Q: The target is the Rieske (2Fe-2S) protein from Sphingomonas vulcanisoli.

Target sequence: MSNAFQEAWISVAAVGDVIEEKPTVAKVDEAEIAIFKIDGEYFAISNVCTHVWAPLSRGRRDGFVIACPLHWGLFDIRDGSCQGGPVDVDLASYDVRVVDERIEVRLRN

Starting minibinder: SEEYKEFVKKFKEFLKLAKKSKNFAEAEAYMAELKDDLPEEQQDVLFRVKVKAMKKVKKFKTDEEKLESFVKFLEKTLPELEKKYLNQ

A: Every structure and binding outcome here is a prediction, with nothing measured.

Q: What does F47->L do to the binder?

A: F47, on helix 3, rests against the target's R60, R61, D62, A67 and W72. With leucine, predicted binding is improved, and this mutant becomes the current lead. L47 keeps those partners, while binder A32 reaches target H71 and binder K35 hydrogen-bonds to the backbone of target P69, although some helix 3 contacts go. The smaller hydrophobic side chain may let helix 2 settle closer.

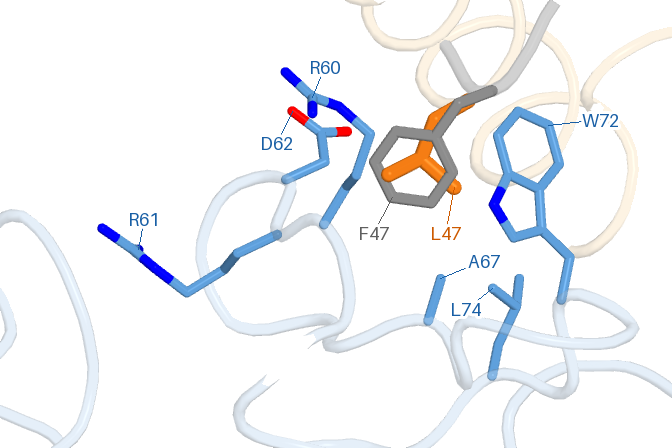
F47->L beside target R60, A67 and W72, with the old side chain gray, the new one orange and target residues blue. These views use one predicted model apiece and draw its polar contacts as dashes; the text goes by what most predictions agree on, which may be fewer bonds.

Q: What about adding K35->R, E40->D and K50->Y?

A: K35, on helix 2, hydrogen-bonds to the target backbone at P69 and L70. On helix 3, E40 touches target R60, and K50 bonds to the backbone of target W72 and G85. This mutant ranks worse. D40 gains a salt bridge to R60, but R35 loses the lysine's bonds and Y50 keeps only the one to G85. Those losses may outweigh the gain.

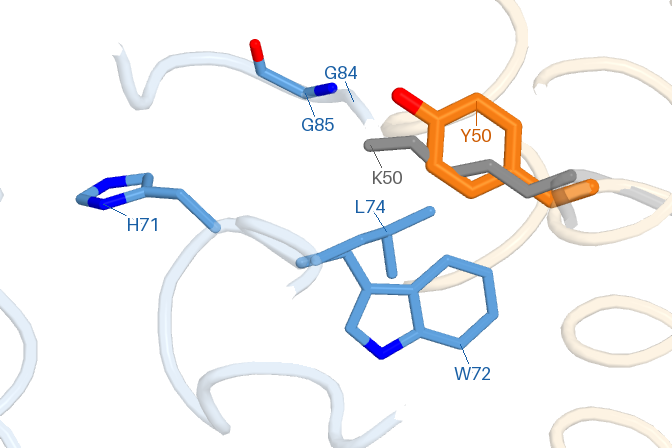
K50->Y with target W72, L74 and G85.

Q: And K35->R and E40->D with M54->Q?

A: Besides the lysine at the target loop and the glutamate at target R60, this changes a helix 3 methionine lying against target Q83 and G84. Predicted binding is greatly reduced. Q54 touches target L74 and G84, D40 pairs with R60, and R35 bonds to target L70 but not P69. Arginine may fit the loop poorly, though its effect is not isolated.

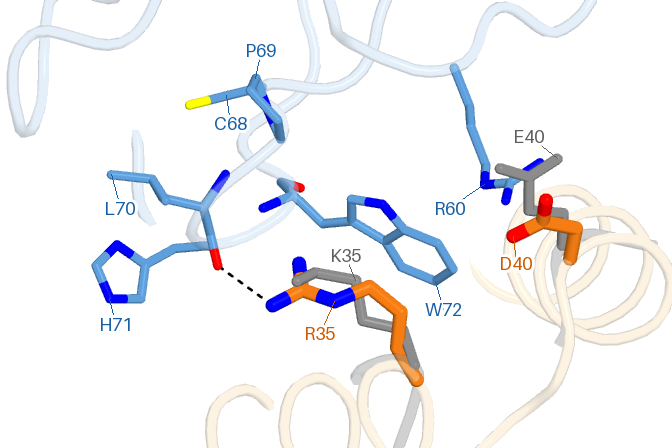
K35->R and E40->D with target R60, P69, L70 and W72.

Q: How does L47->K fare?

A: L47 sits among target A67, W72 and the strand from R60 to D62. Lysine is predicted to be very harmful, and no reliable binding arrangement emerges. It probably puts a positive charge into a partly buried spot next to the target's arginines.

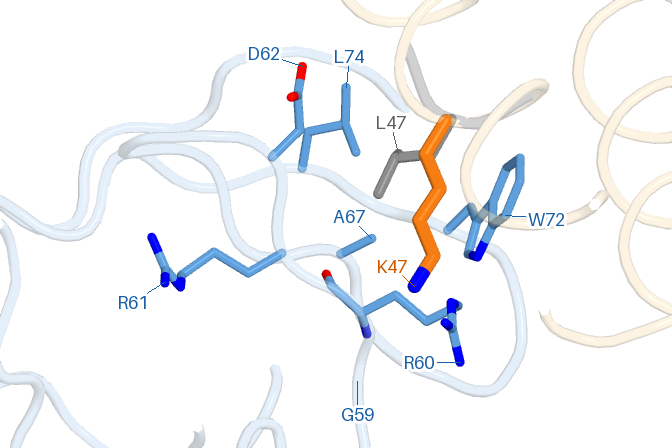
L47->K overlaid on the lead's pose, near target R60, R61, A67 and W72.

Q: What happens with A32->M?

A: A32, on helix 2, touches target H71. The predicted effect is negative. Methionine also reaches target W72, but binder K35 and K50 lose their bonds to target P69 and G85, respectively. The added bulk may nudge these lysines out of position.

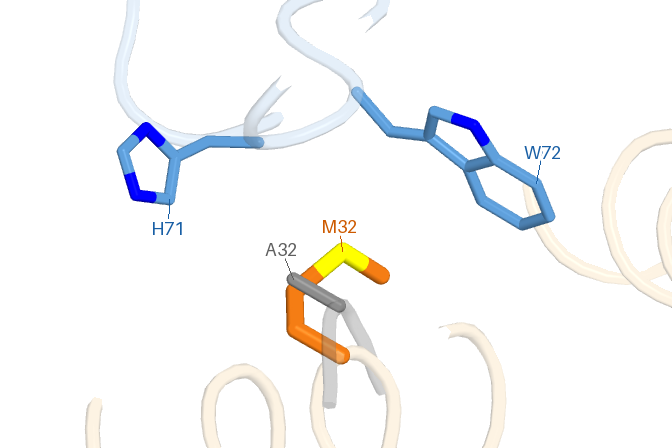
A32->M with target H71 and W72.

Q: What does E40->D do alone?

A: E40 leans on target R60, and shortening it leaves predicted binding essentially unchanged, so the lead keeps glutamate. D40 adds a salt bridge and a backbone hydrogen bond with R60, and binder Q43 also bonds to that arginine. Competition with water may leave these polar contacts little net value.

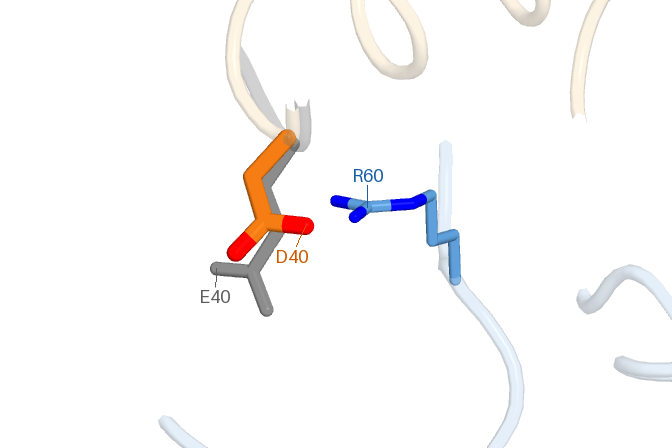
E40->D with target R60.

Q: And K50->Y alone?

A: K50 lies along target W72 and L74 and bonds to the backbone of W72 and G85. Tyrosine is expected to reduce affinity. It preserves the packing but makes neither hydrogen bond, and in this background the ring apparently cannot make up the difference.

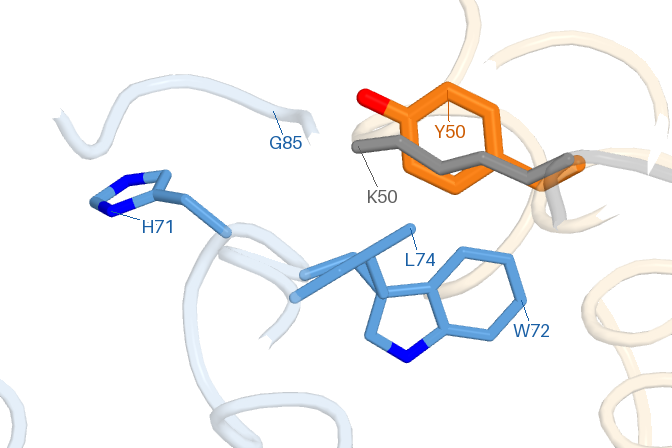
K50->Y with target H71, W72, L74 and G85.

Q: How about E40->N?

A: This again replaces the glutamate beside target R60, and it is predicted to be harmless, without displacing the current lead. N40 touches and hydrogen-bonds to R60, suggesting that a negative charge is optional here.

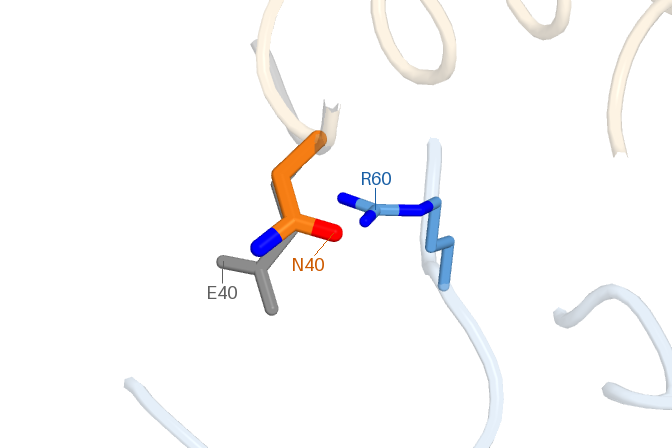
E40->N with target R60.

Q: What comes of E28->K, A32->K and K50->F together?

A: E28, on helix 2, bonds to the backbone of target G85, A32 touches target H71, and K50 bonds to target W72 and G85. The mutant ranks far worse. K28 only grazes G85, K32 still meets H71, and F50 packs without hydrogen bonding. Binder K35 also loses its bond to target L70. The lost backbone bonds are a plausible cause, but no one mutation can be blamed.

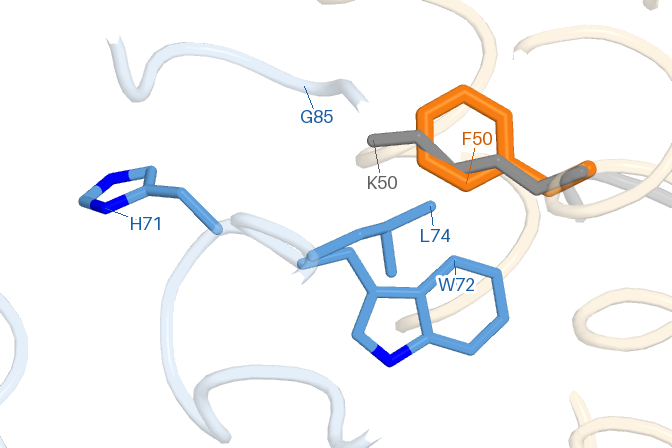
K50->F with target W72, L74 and G85.

Q: What is the prediction for L47->I?

A: L47 nestles against target A67, W72 and the R60 strand. With isoleucine, predicted binding is sharply reduced, and the binder cannot be placed with confidence. The two residues match in size and are both hydrophobic, so shape probably matters: isoleucine branches nearer the backbone.

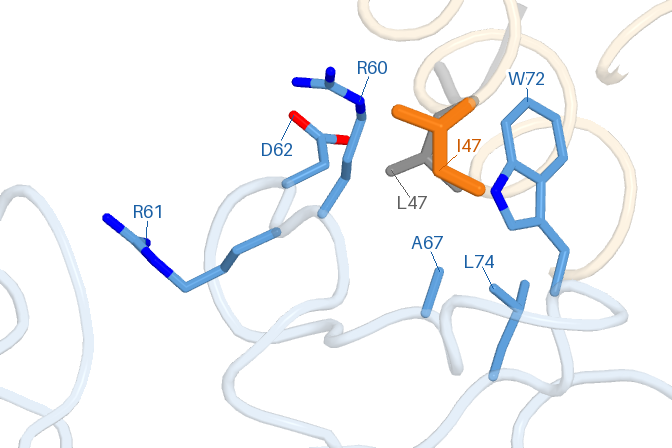
L47->I with target R60, D62, A67 and W72.

Q: And for E40->Q?

A: E40's only partner is target R60. Here the predicted effect is negative. Q40 still touches R60, while binder Q43 slips off it and binder L47 loses target R61. Since neutral asparagine is tolerated, charge alone is an unlikely cause, and the contacts offer no clear explanation.

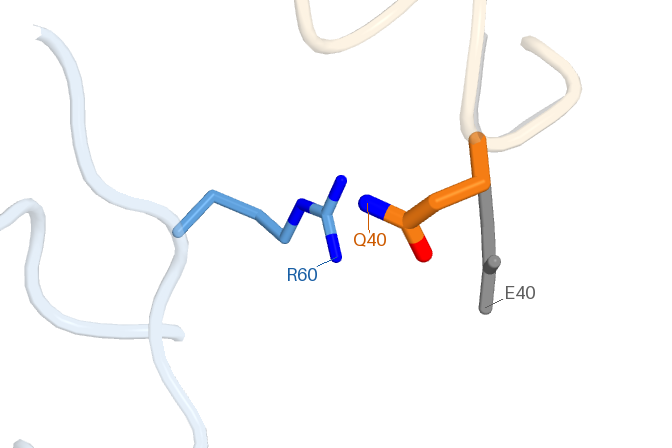
E40->Q with target R60.

Q: What about combining E28->L, Q43->W and R48->F?

A: E28 bonds to target G85, while on helix 3, Q43 rests on target R60 and R48 just brushes target D62. The combination is expected to reduce affinity greatly and yields no dependable complex. Bulky hydrophobic groups may suit these polar surroundings poorly, though their separate effects are unknown.

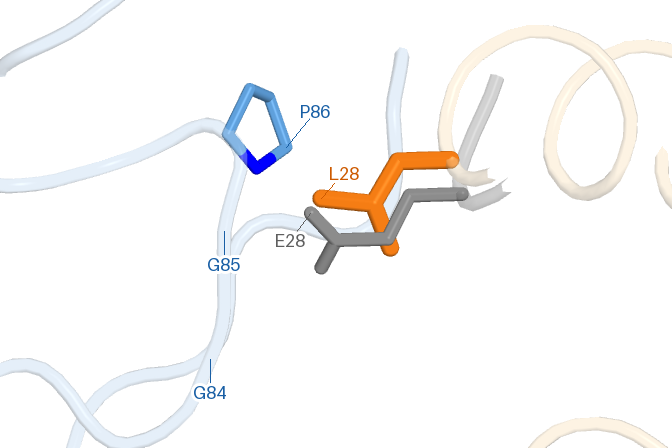
E28->L with target G84, G85 and P86.

Q: How do K35->I, Q43->M and R48->N fare?

A: K35 bonds to target P69 and L70, Q43 touches target R60, and R48 skims target D62. This mutant ranks far worse, and its placement is uncertain. Isoleucine's side chain cannot donate lysine's hydrogen bonds, which may be part of the reason.

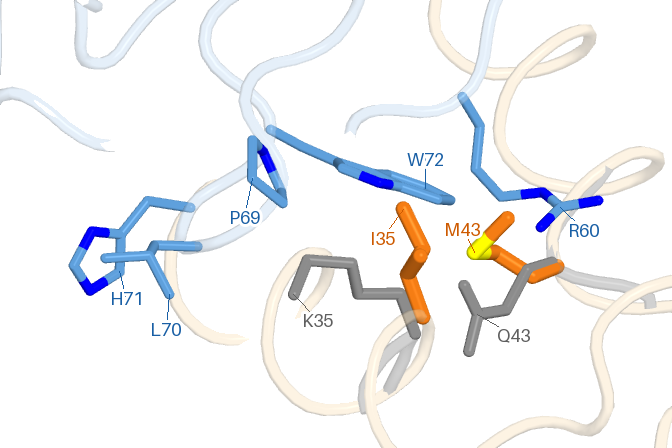
K35->I and Q43->M overlaid on the lead's pose, near target R60, P69, L70 and W72.

Q: What does L46->D do?

A: L46, on helix 3, lies against target W72. Aspartate is predicted to be harmful. It still touches W72, and helix 2 gains some packing, but binder K35 loses its bond to target L70, and binder K50 its bond to W72 and contact with target L74. A charge beside the tryptophan ring probably unsettles this patch.

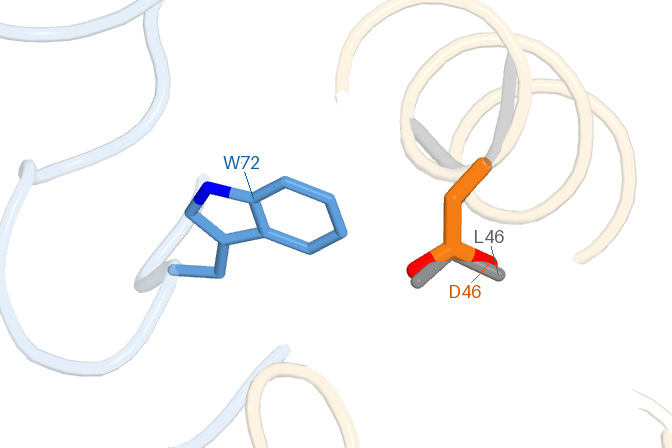
L46->D with target W72.

Q: And L47->P?

A: L47 reaches from within helix 3 to target A67, W72 and the R60 strand. The predicted effect is strongly negative, with no trustworthy pose to inspect. Proline lacks the backbone hydrogen that a helix uses for bonding, so it likely distorts the helix as well as removing leucine's packing.

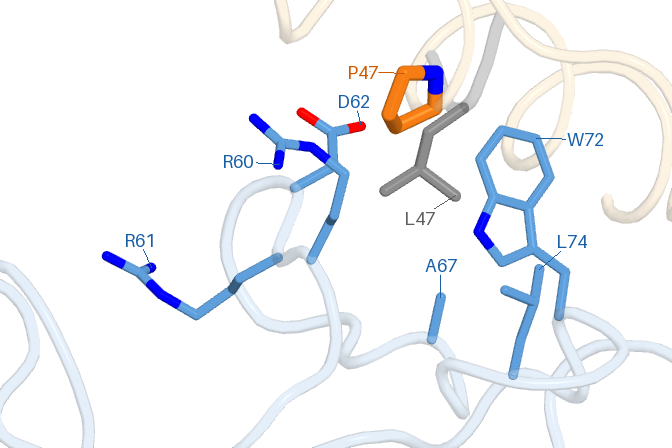
L47->P overlaid on the lead's pose, near target R60, A67 and W72.

Q: What happens with K50->Y, M54->Q and E75->D?

A: K50 bonds to target W72 and G85, M54 touches target Q83 and G84, and E75, on helix 4, has no consistent target partner. Predicted binding is improved, and all three mutations join L47 in the current lead. Y50 lies against target W72 and L74, Q54 meets L74 and G84, and D75 still lacks a steady contact. Binder M31 now reaches W72, and binder K58 bonds to Q83. Tyrosine alone ranks worse, so its partners evidently matter. Q54, one helical turn away, may complement it around L74, but a contribution from D75 cannot be excluded.

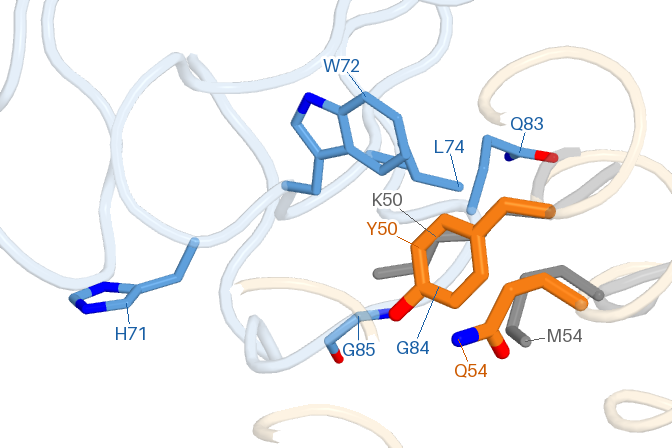
K50->Y and M54->Q with target W72, L74, Q83 and G84.

Q: From that lead, what do M31->F, L47->S and K58->N do?

A: M31 touches target W72, L47 sits by target A67 and W72, and K58 bonds to target Q83. Predicted binding is greatly reduced, and the complex has no well-defined arrangement. Small, polar serine probably leaves leucine's space unfilled, though the other mutations may contribute.

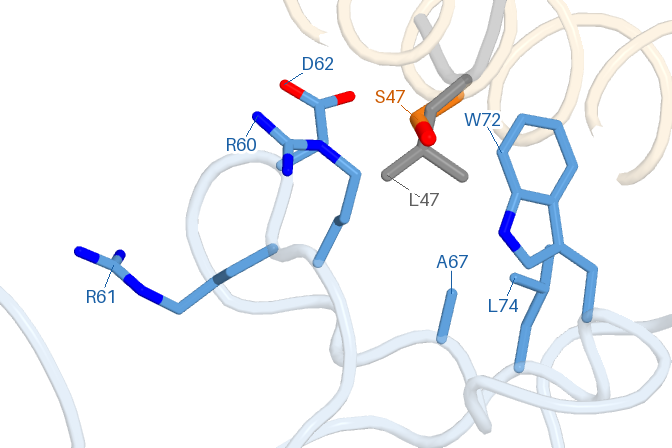
L47->S overlaid on the lead's pose, near target R60, A67 and W72.

Q: How about K35->R and E40->D with F60->Q?

A: K35 bonds to target P69 and L70, and E40 touches target R60. The binder's own F60 lies in a loop without lasting target contact. The mutant ranks far worse. D40 forms its salt bridge, but R35 misses P69, binder E28 leaves target G85, and binder M31 leaves target W72. Arginine may displace helix 2, and losing the phenylalanine could also disturb the binder's fold.

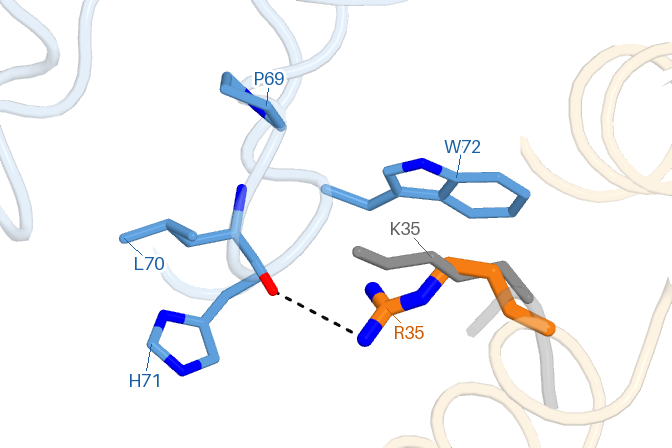
K35->R with target P69, L70, H71 and W72.

Q: And E40->K, L47->N and R48->W?

A: E40 and L47 both touch target R60, L47 also meets target A67 and W72, and R48 grazes target D62. Together these mutations are predicted to be very harmful, leaving no credible pose. A polar residue at binder position 47 is a likely cause, and K40 may repel R60, but neither effect is isolated.

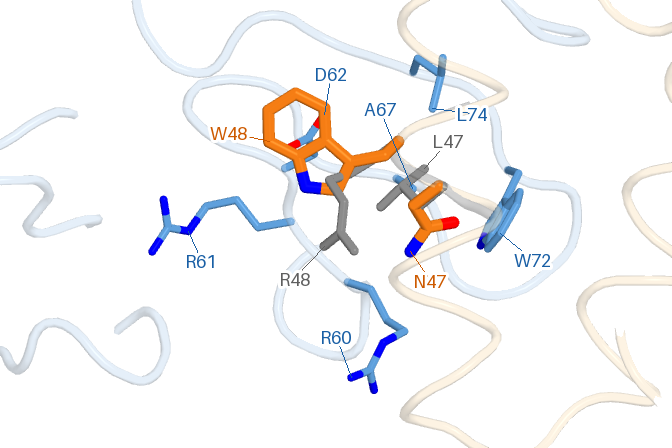
L47->N and R48->W overlaid on the lead's pose, near target R60, D62, A67 and W72.

Q: Which design ranks best overall?

A: It is the one carrying F47->L, K50->Y, M54->Q and E75->D. Its predicted binding is greatly improved over the start, and its interface is modelled with confidence.

Its sequence is: SEEYKEFVKKFKEFLKLAKKSKNFAEAEAYMAELKDDLPEEQQDVLLRVYVKAQKKVKKFKTDEEKLESFVKFLDKTLPELEKKYLNQ

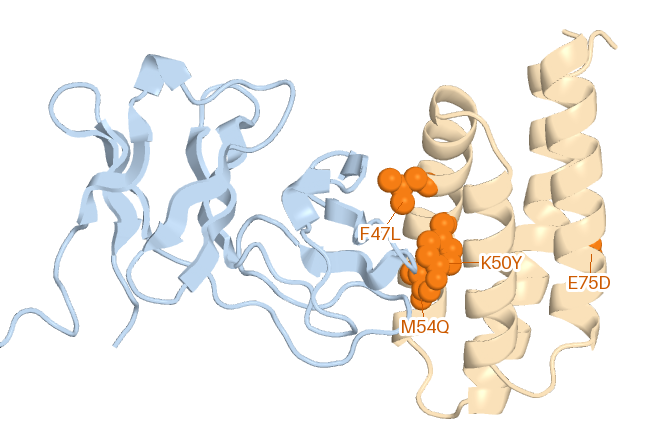
The whole final complex, with the target pale blue, the binder pale orange and side chains that differ from the start as orange spheres.

Q: What does this target want from a binder?

A: The predictions favor well-fitted hydrophobic packing around target W72, A67 and L74. Binder position 47 appears especially selective: leucine ranks above phenylalanine, and far above isoleucine, lysine or proline. Binder M31 and L46 add contact with W72, V51 covers target V65, and a small alanine at 32 suits target H71. At binder position 50, tyrosine is favored over lysine only in the company of Q54 and D75.

Around that center, they favor polar side chains: binder K35 bonding to the backbone of target P69 and L70, E28 to target G85 and K58 to target Q83, with D44 forming a salt bridge to target R60. Binder position 40 accepts glutamate, aspartate or asparagine, while glutamine ranks worse.

The models argue against aspartate at binder position 46, extra bulk at 32, and the tested combinations that replace E28, K35 or Q43. An added contact is no guarantee of better predicted binding, particularly when neighboring residues lose their hydrogen bonds to the target backbone.